Nanobody substitutions against a methyltransferase F PUA-like domain

The target is the rRNA small subunit methyltransferase F RNA-binding PUA-like domain-containing protein from a candidate division WOR-3 bacterium.

Target sequence: MVEKILKEIKNRFGIPEEVFTNWKLVLAGDLWIMSDEAYAFPIKNFSRRGIRLVRVYRDGYKLTTAGIQIFGKYATRNVLEISPEQVEDYLEGKDLFMNSSNVENGQVIVKCGDDYLGSGLYVNGKIKNQLPKGRRWY

Starting nanobody, numbered sequentially along the chain: QVQLQESGGGLVQPGGSLRLSCIASGRTYLISAMGWFRQVPGKERTFVSGINIFEEETYYVNSVKGRFTISRDRAKNTVYLQMNSLKPEDTAVYYCAASVLSDMKIYWGQGTQVTVSS

Here is the predicted structure of the unmutated complex.
């Protein structure tokens, strides 16, 4: 159920459900977003699903990097700031070591300044990189 | 902000080949897709080919399938369009485009002319 997924995203990251009201959400295995204004260039001619927002697993949900880049700015919880020096390591797919008291173990949104980069898995001061291979710019 | 610079256009005979390049600079880590559009004077830009970086998938309009190949060099922030078996109807200005989801914008290069004629 789409409502359950959005509730779980709100519970984890504090992203309000109302930020999605102007978007067309489609559940087709995973949760996808479509919008006449926000369709994924350049796939609008070949994908009616649009942009993958949430991956759906048997035992949970994972906000995608695309979802983080669009909606991460609305998050109030489990957002982890990294330094400009760490951005290159993150984009190369490396794990990061960090001291942070403001996030819970589990999925985190990784950002630097106003740039919401992607996902990580935080476990007691270490961030396992969850940036997909296609995002890595070396 | 993202900047795009195309190169590789020119004049070729029918059946010939060209390779277009597009170098991205700026906040390139925010780019979700890159690709090519083309425009004939007096008409709207139309999609040619693209790479969805998130899904690592390539896309082509039907009229270029089998003739054009899009590819990406991650280390150089560069996307290529290899155009083979060119036809006069491929004559257009080709624009590189990059999609940035965080600001919901498409960024454009300045275009490169491709002319296919005898």
């Amino acid at each position: 159920m789409v409502e359950k997924i959005l509730k779980e995203i709100k519970n984890r990251f504090g992203i309000p459900e109302e930020v999605f009201t102007n978007w067309k959400l489609v559940l087709a295995g995973d949760l996808w977003i479509m919008s006449d204004e926000a369709y994924a260039f350049p796939i609008k001619n070949f994908s009616r699903r649009g942009i993958r927002l949430v991956r759906v697993y048997r035992d949970g949900y994972k906000l995608t990097t695309a979802g983080i880049q669009i909606f991460g700015k609305y998050a109030t919880r489990n957002v982890l700031e990294i330094s400009p020096e760490q951005v290159e390591d993150y984009l190369e797919g490396k794990d990061l070591f960090m001291n942070s008291s403001n996030v819970e173990n589990g999925q985190v949104i990784v950002k630097c300044g106003d740039d919401y980069l992607g996902s990580g898995l935080y476990v007691n001061g270490k961030i396992k990189n969850q940036l997909p291979k296609g995002r890595r710019w070396y | 902000q993202v900047q795009l610079q195309e190169s590789g256009g020119g004049l070729v005979q029918p059946g010939g080949s060209l390779r277009l390049s597009c170098i991205a600079s700026g906040r390139t880590y925010l780019i979700s897709a890159m690709g090519w559009f083309r425009q004939v004077p007096g008409k709207e830009r139309t999609f040619v080919s693209g790479i969805n970086i998130f899904e690592e998938e390539t896309y082509y309009v039907n009229s270029v399938k089998g003739r054009f190949t899009i590819s990406r060099d991650r280390a150089k922030n560069t996307v290529y369009l290899q155009m083979n078996s060119l036809k006069p109807e491929d004559t257009a200005v080709y624009y590189c485009a990059a999609s940035v989801l965080s600001d919901m914008k498409i960024y454009w290069g300045q275009g490169t002319q491709v002319t296919v004629s005898s």

All structures and binding effects here are predicted by computation, not measured in a laboratory.

Problem 1. How would binding shift if the starting nanobody, our first incumbent (the best design so far), took on I31R+G35N? Solution. It would likely weaken greatly, so the incumbent stays. In CDR1, Ile31 rests against target Trp137, and Gly35 grazes target Phe41. The candidate cannot be placed reliably on the target. Charging a hydrophobic contact or crowding the glycine's position could be responsible.

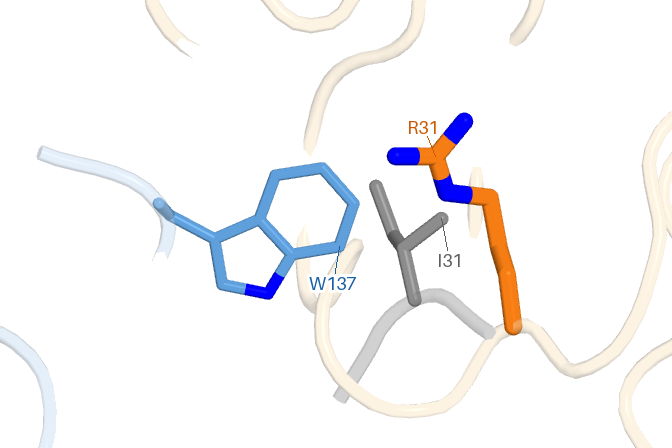
I31R beside target Trp137, with the old side chain gray, the new one orange and target residues blue. The close-ups each come from a single predicted structure, whose polar contacts are dashed; the text follows the consensus of the predictions, so the two can differ.

Problem 2. Does R27G+A97Y help or harm binding? Solution. It is predicted to harm it badly, and is dropped. Glycine cannot make the salt bridge from CDR1 Arg27 to target Asp115, and tyrosine may be too large where CDR3 Ala97 meets target Phe41. With no dependable model of the complex, both explanations remain inferences.

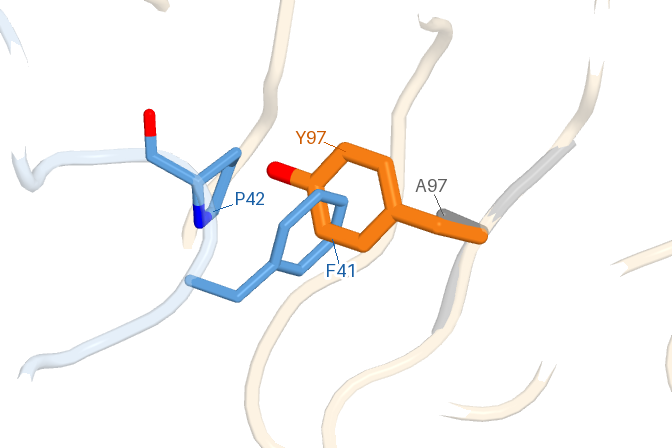
A97Y laid onto the earlier design's pose, with target Phe41 and Pro42.

Problem 3. Is F54K+S99A bad news for binding? Solution. Yes, a large loss is predicted, and the incumbent stands. CDR2 Phe54 lies against target Ala66 and Arg135, and CDR3 Ser99 against target Phe41. The candidate's placement is uncertain, but a lysine beside Arg135 would bring positive charges together, a plausible cost.

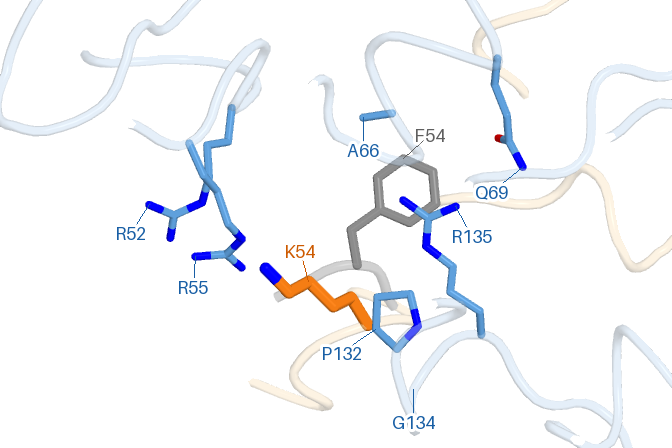
F54K laid onto the earlier design's pose, near target Arg52, Ala66 and Arg135.

Problem 4. What would Y29I+L30M do to binding? Solution. It would probably weaken it sharply, so neither substitution is kept. CDR1 Tyr29 lies across target Leu91, Asp115 and Leu117 and hydrogen-bonds to Asp115. Isoleucine, shorter and without a hydroxyl, keeps only Leu91. Met30 meets target Gln69 more fully than leucine does, apparently too little compensation.

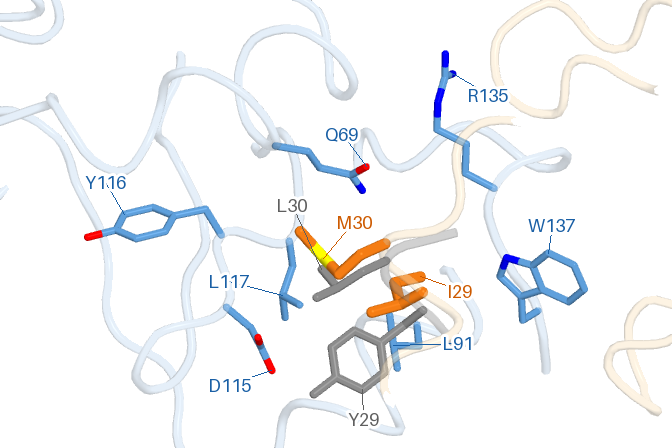
Y29I and L30M with target Gln69, Leu91, Asp115 and Leu117.

Problem 5. Does Y29F+A33I+Y59P help or harm? Solution. It harms predicted binding severely, and the incumbent remains. No trustworthy arrangement emerges, and each substitution is suspect. Phe29 lacks the hydroxyl for target Asp115, Ile33 adds bulk in CDR1 where alanine meets target Phe41 and Pro42, and Pro59 removes a CDR2 ring that contacts target Phe46.

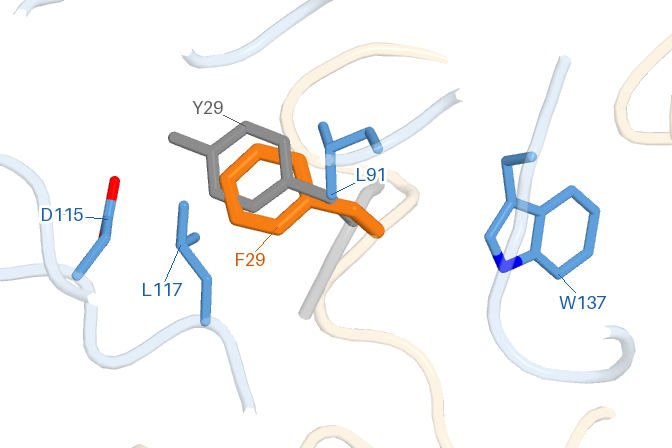
Y29F with target Leu91, Asp115, Leu117 and Trp137.

Problem 6. Would L30T+F54Y+A97Q be bad news? Solution. Yes, binding is expected to weaken, and the candidate is set aside. Tyr54 adds a hydrogen bond to target Gln69, which Thr30 only brushes. However, Gln97 gives up alanine's contact with target Phe41, as does framework Phe37. Losing this hydrophobic packing may outweigh the new bond.

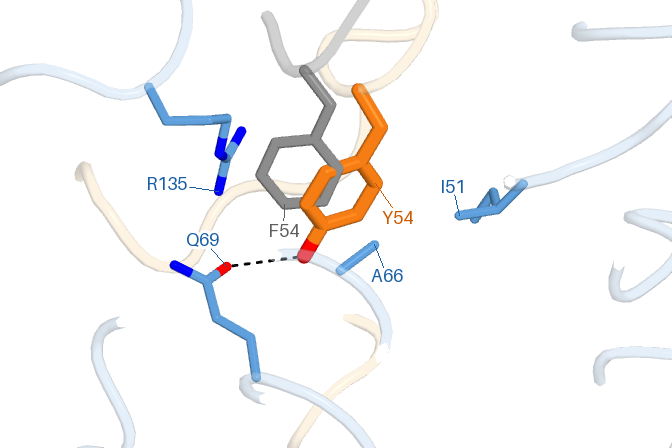
F54Y with target Ile51, Ala66, Gln69 and Arg135.

Problem 7. How would binding respond to M34I+I53L? Solution. It would probably not shift, so the incumbent holds. CDR1 position 34 is marginal to the interface with either side chain. In CDR2, Leu53 only skims target Gly134 and Arg135, whereas Ile53 rests on Arg135 and Trp137. The contacts do not explain why this loosening costs so little.

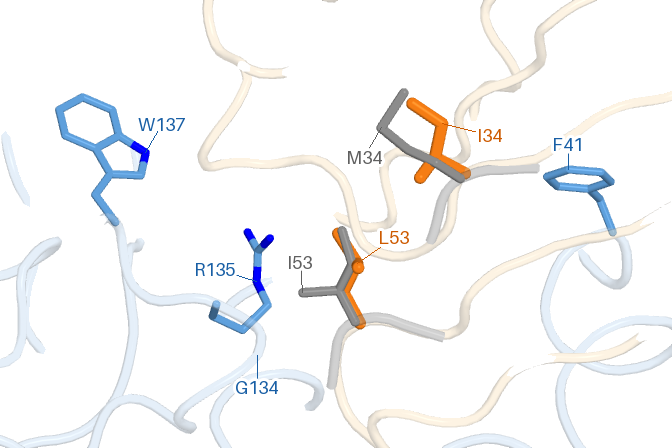
I53L and M34I with target Phe41, Gly134, Arg135 and Trp137.

Problem 8. Is Y29F+I51V+S102L a help or a harm? Solution. A large harm is predicted, and it is discarded. The candidate has no reliable position on the target. CDR2 Ile51 and CDR3 Ser102 make only glancing contacts in the incumbent, so suspicion falls again on removing Tyr29's hydrogen bond to target Asp115, although that substitution is not isolated.

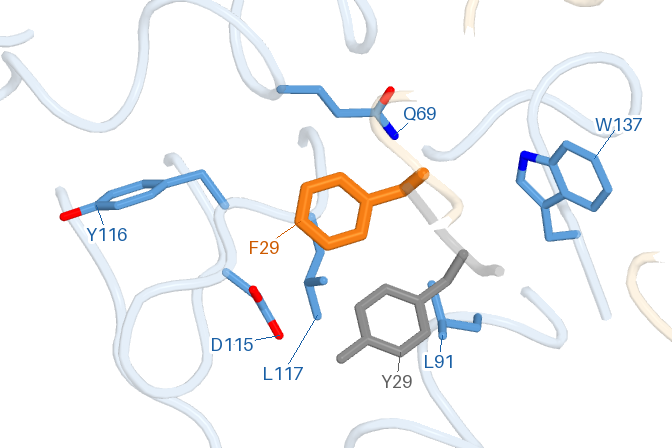
Y29F with target Gln69, Leu91, Asp115 and Leu117.

Problem 9. Is L101I+S102D bad news for the binder? Solution. Yes, predicted binding falls steeply, leaving the incumbent in place. CDR3 Leu101 nestles among target Ile51, Ala66 and Ile70. Isoleucine branches closer to the backbone and may fit poorly, while Asp102 introduces charge near target Gln69 and Lys73. The modelled complex is too uncertain to separate these effects.

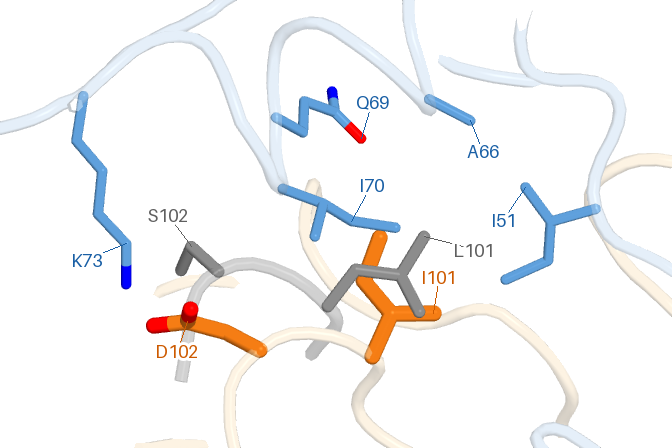
L101I and S102D with target Ile51, Ala66, Gln69, Ile70 and Lys73.

Problem 10. How would binding change with E56L+A97L+A98F? Solution. It would likely become much weaker, so nothing carries forward. No credible complex is found. Leucine cannot reproduce the hydrogen bond from CDR2 Glu56 to the backbone of target Gly134. Enlarging Ala97 beside target Phe41, and Ala98, which has no steady target contact, may also distort CDR3.

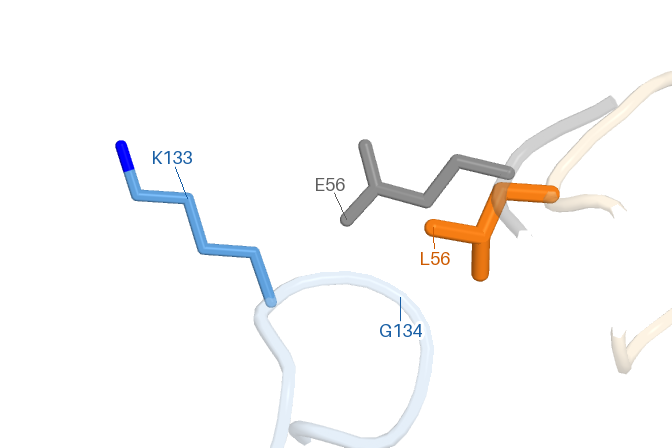
E56L with target Lys133 and Gly134.

Problem 11. Does F54D+I106T help or harm binding? Solution. It is predicted to help, and becomes the incumbent. Asp54 replaces phenylalanine's packing with a salt bridge to target Arg135. In CDR3, Thr106 meets target Pro42, whereas isoleucine meets Phe41. Tyr29 gains a backbone hydrogen bond to target Arg135, while Thr28 and Glu56 lose their bonds to target Trp137 and Gly134. Charge pairing plausibly explains the gain, but the substitutions are not tested apart.

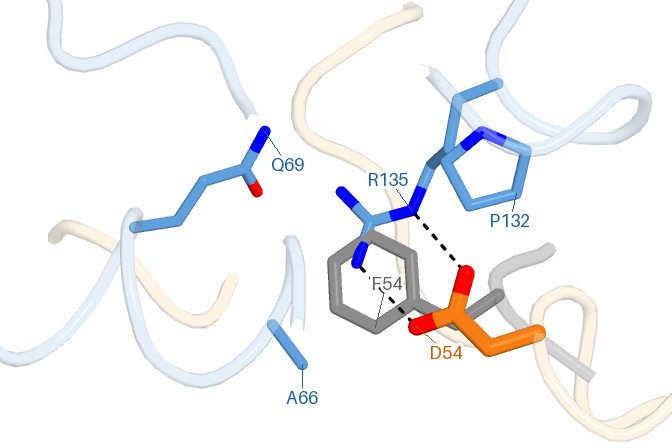
F54D with target Ala66, Gln69, Pro132 and Arg135.

Problem 12. Would Y29G+D54Q+S99T be bad news for this incumbent? Solution. Yes, predicted binding is far poorer, and the candidate is dropped. It cannot be positioned with any certainty. Gly29 removes the ring lying against target Leu91 and Leu117, and neutral Gln54 cannot form a salt bridge with target Arg135. Thr99 also adds bulk near target Ile43 and Phe46.

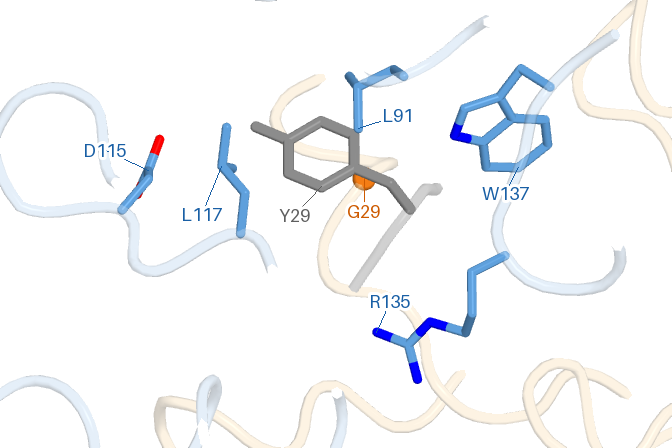
Y29G with target Leu91, Asp115, Leu117, Arg135 and Trp137.

Problem 13. What would M34F+S102L do to binding? Solution. It would likely weaken, so the incumbent stays. Phe34 remains peripheral, and Leu102 contacts target Gln69 more fully than serine does. Meanwhile Tyr29 loses a backbone hydrogen bond to that glutamine, and Phe37 leaves target Pro42. The larger side chains may be unsettling contacts elsewhere.

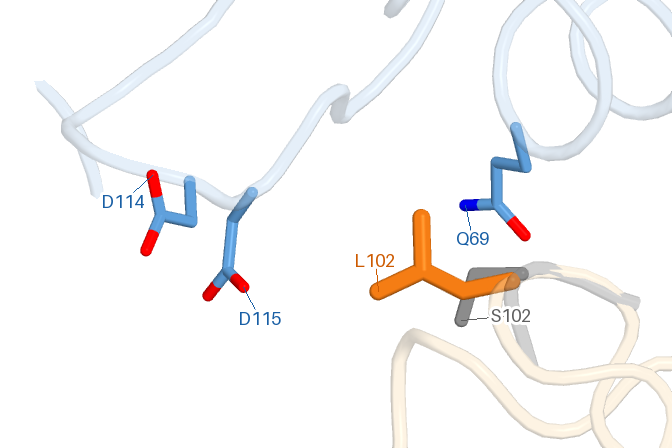
S102L with target Gln69, Asp114 and Asp115.

Problem 14. Does N52D+I53L+S99G help or harm? Solution. It helps predicted binding, and this candidate takes over as incumbent. Leu53 lies against target Trp137, whereas Ile53 meets Gly134, and Asp54 adds packing against target Arg135. CDR2 Asp52 and CDR3 Gly99 touch the target only lightly, like the residues they replace. Leucine suits an aromatic neighbor, but I53L brings no gain in candidate 7, so any benefit probably depends on the accompanying residues.

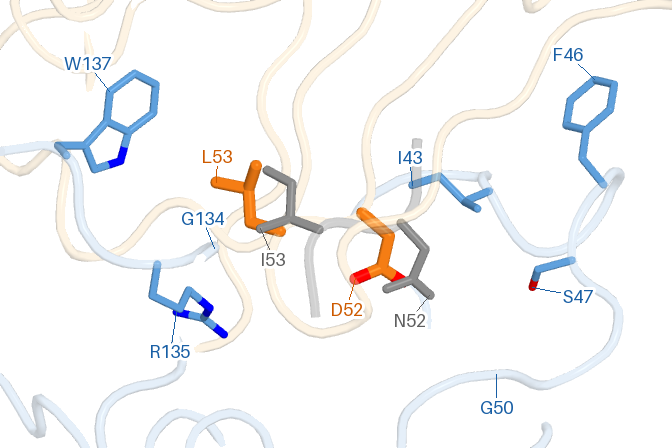
I53L and N52D with target Ile43, Phe46, Gly134, Arg135 and Trp137.

Problem 15. Is L30W+S32W+D52M bad news? Solution. No, it is predicted to be neither good nor bad, and is not adopted. Light contacts become fuller: Trp30 spreads over target Gln69, Asp115, Tyr116 and Leu117, Trp32 over target Ile43, Phe46 and Ile51, and Met52 reaches target Ser47. But the binder shifts, parting Tyr29 from target Asp115 and Ala33 from target Phe41. Gains and losses seem to cancel.

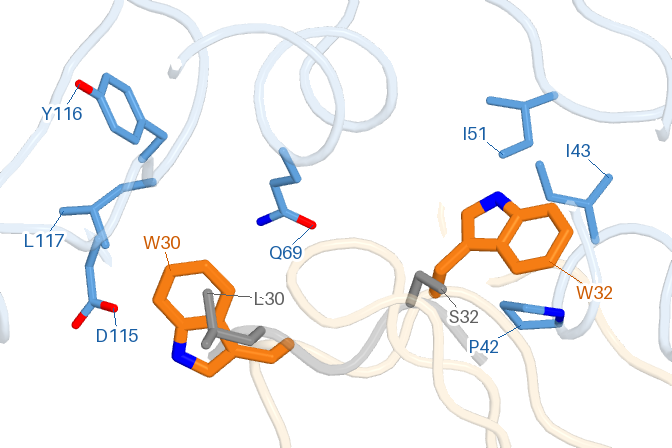
S32W and L30W with target Ile43, Ile51, Gln69, Asp115, Tyr116 and Leu117.

Problem 16. How would binding shift with E55R+L101R? Solution. It would probably weaken greatly, and the incumbent stands. CDR2 Glu55 forms a salt bridge with target Arg52, whereas Arg55 sits near positively charged target Arg49. Arg101 keeps leucine's hydrophobic neighbors but approaches target Arg135. Both arginines make new hydrogen bonds, yet the lost bridge and like-charge repulsion apparently dominate.

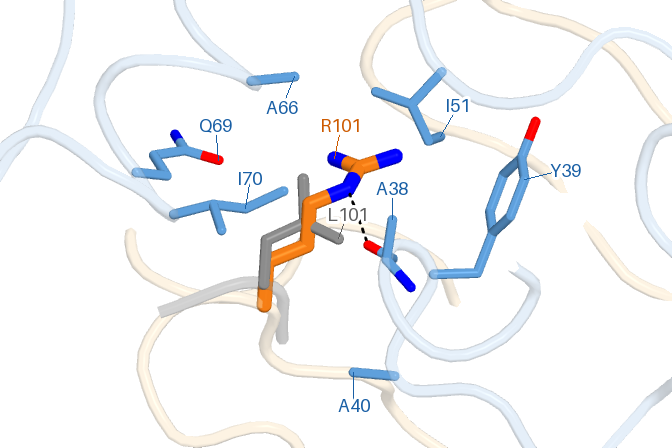
L101R with target Ala38, Ile51, Ala66 and Ile70.

The best design overall is candidate 14, carrying N52D+I53L+F54D+S99G+I106T. It is predicted to bind far better than the start, with a confidently modelled interface.

Final sequence: QVQLQESGGGLVQPGGSLRLSCIASGRTYLISAMGWFRQVPGKERTFVSGIDLDEEETYYVNSVKGRFTISRDRAKNTVYLQMNSLKPEDTAVYYCAAGVLSDMKTYWGQGTQVTVSS

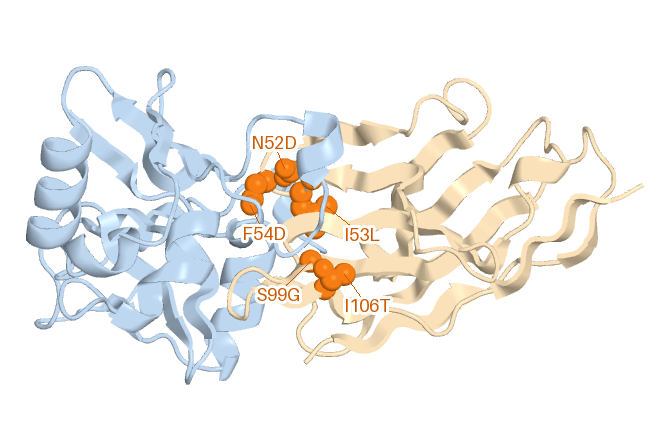
The final complex, with the target pale blue, the binder pale orange and side chains that differ from the start as orange spheres.

The predictions favor acidic binder residues facing the target's arginines: Asp54 for Arg135, Glu55 for Arg52 and Glu57 for Arg49. Target Asp115 pairs with binder Arg27 and Tyr29, whose ring also covers target Leu91 and Leu117. Every candidate replacing that tyrosine fares far worse.

They also favor well-fitted hydrophobic contacts: binder Leu101 among target Ile51, Ala66 and Ile70, Leu53 against target Trp137, and Phe47 and Tyr59 against target Phe46. Around target Phe41, the best design combines Phe37 with small Ala33, Ala97 and Gly99, while Thr106 hydrogen-bonds to the backbone of target Ala40.

Because substitutions always come in groups, individual effects are inferred. The predictions argue against positive charge at binder positions 54, 55 and 101, larger side chains at 97, and added bulk that gains contacts only by displacing established ones.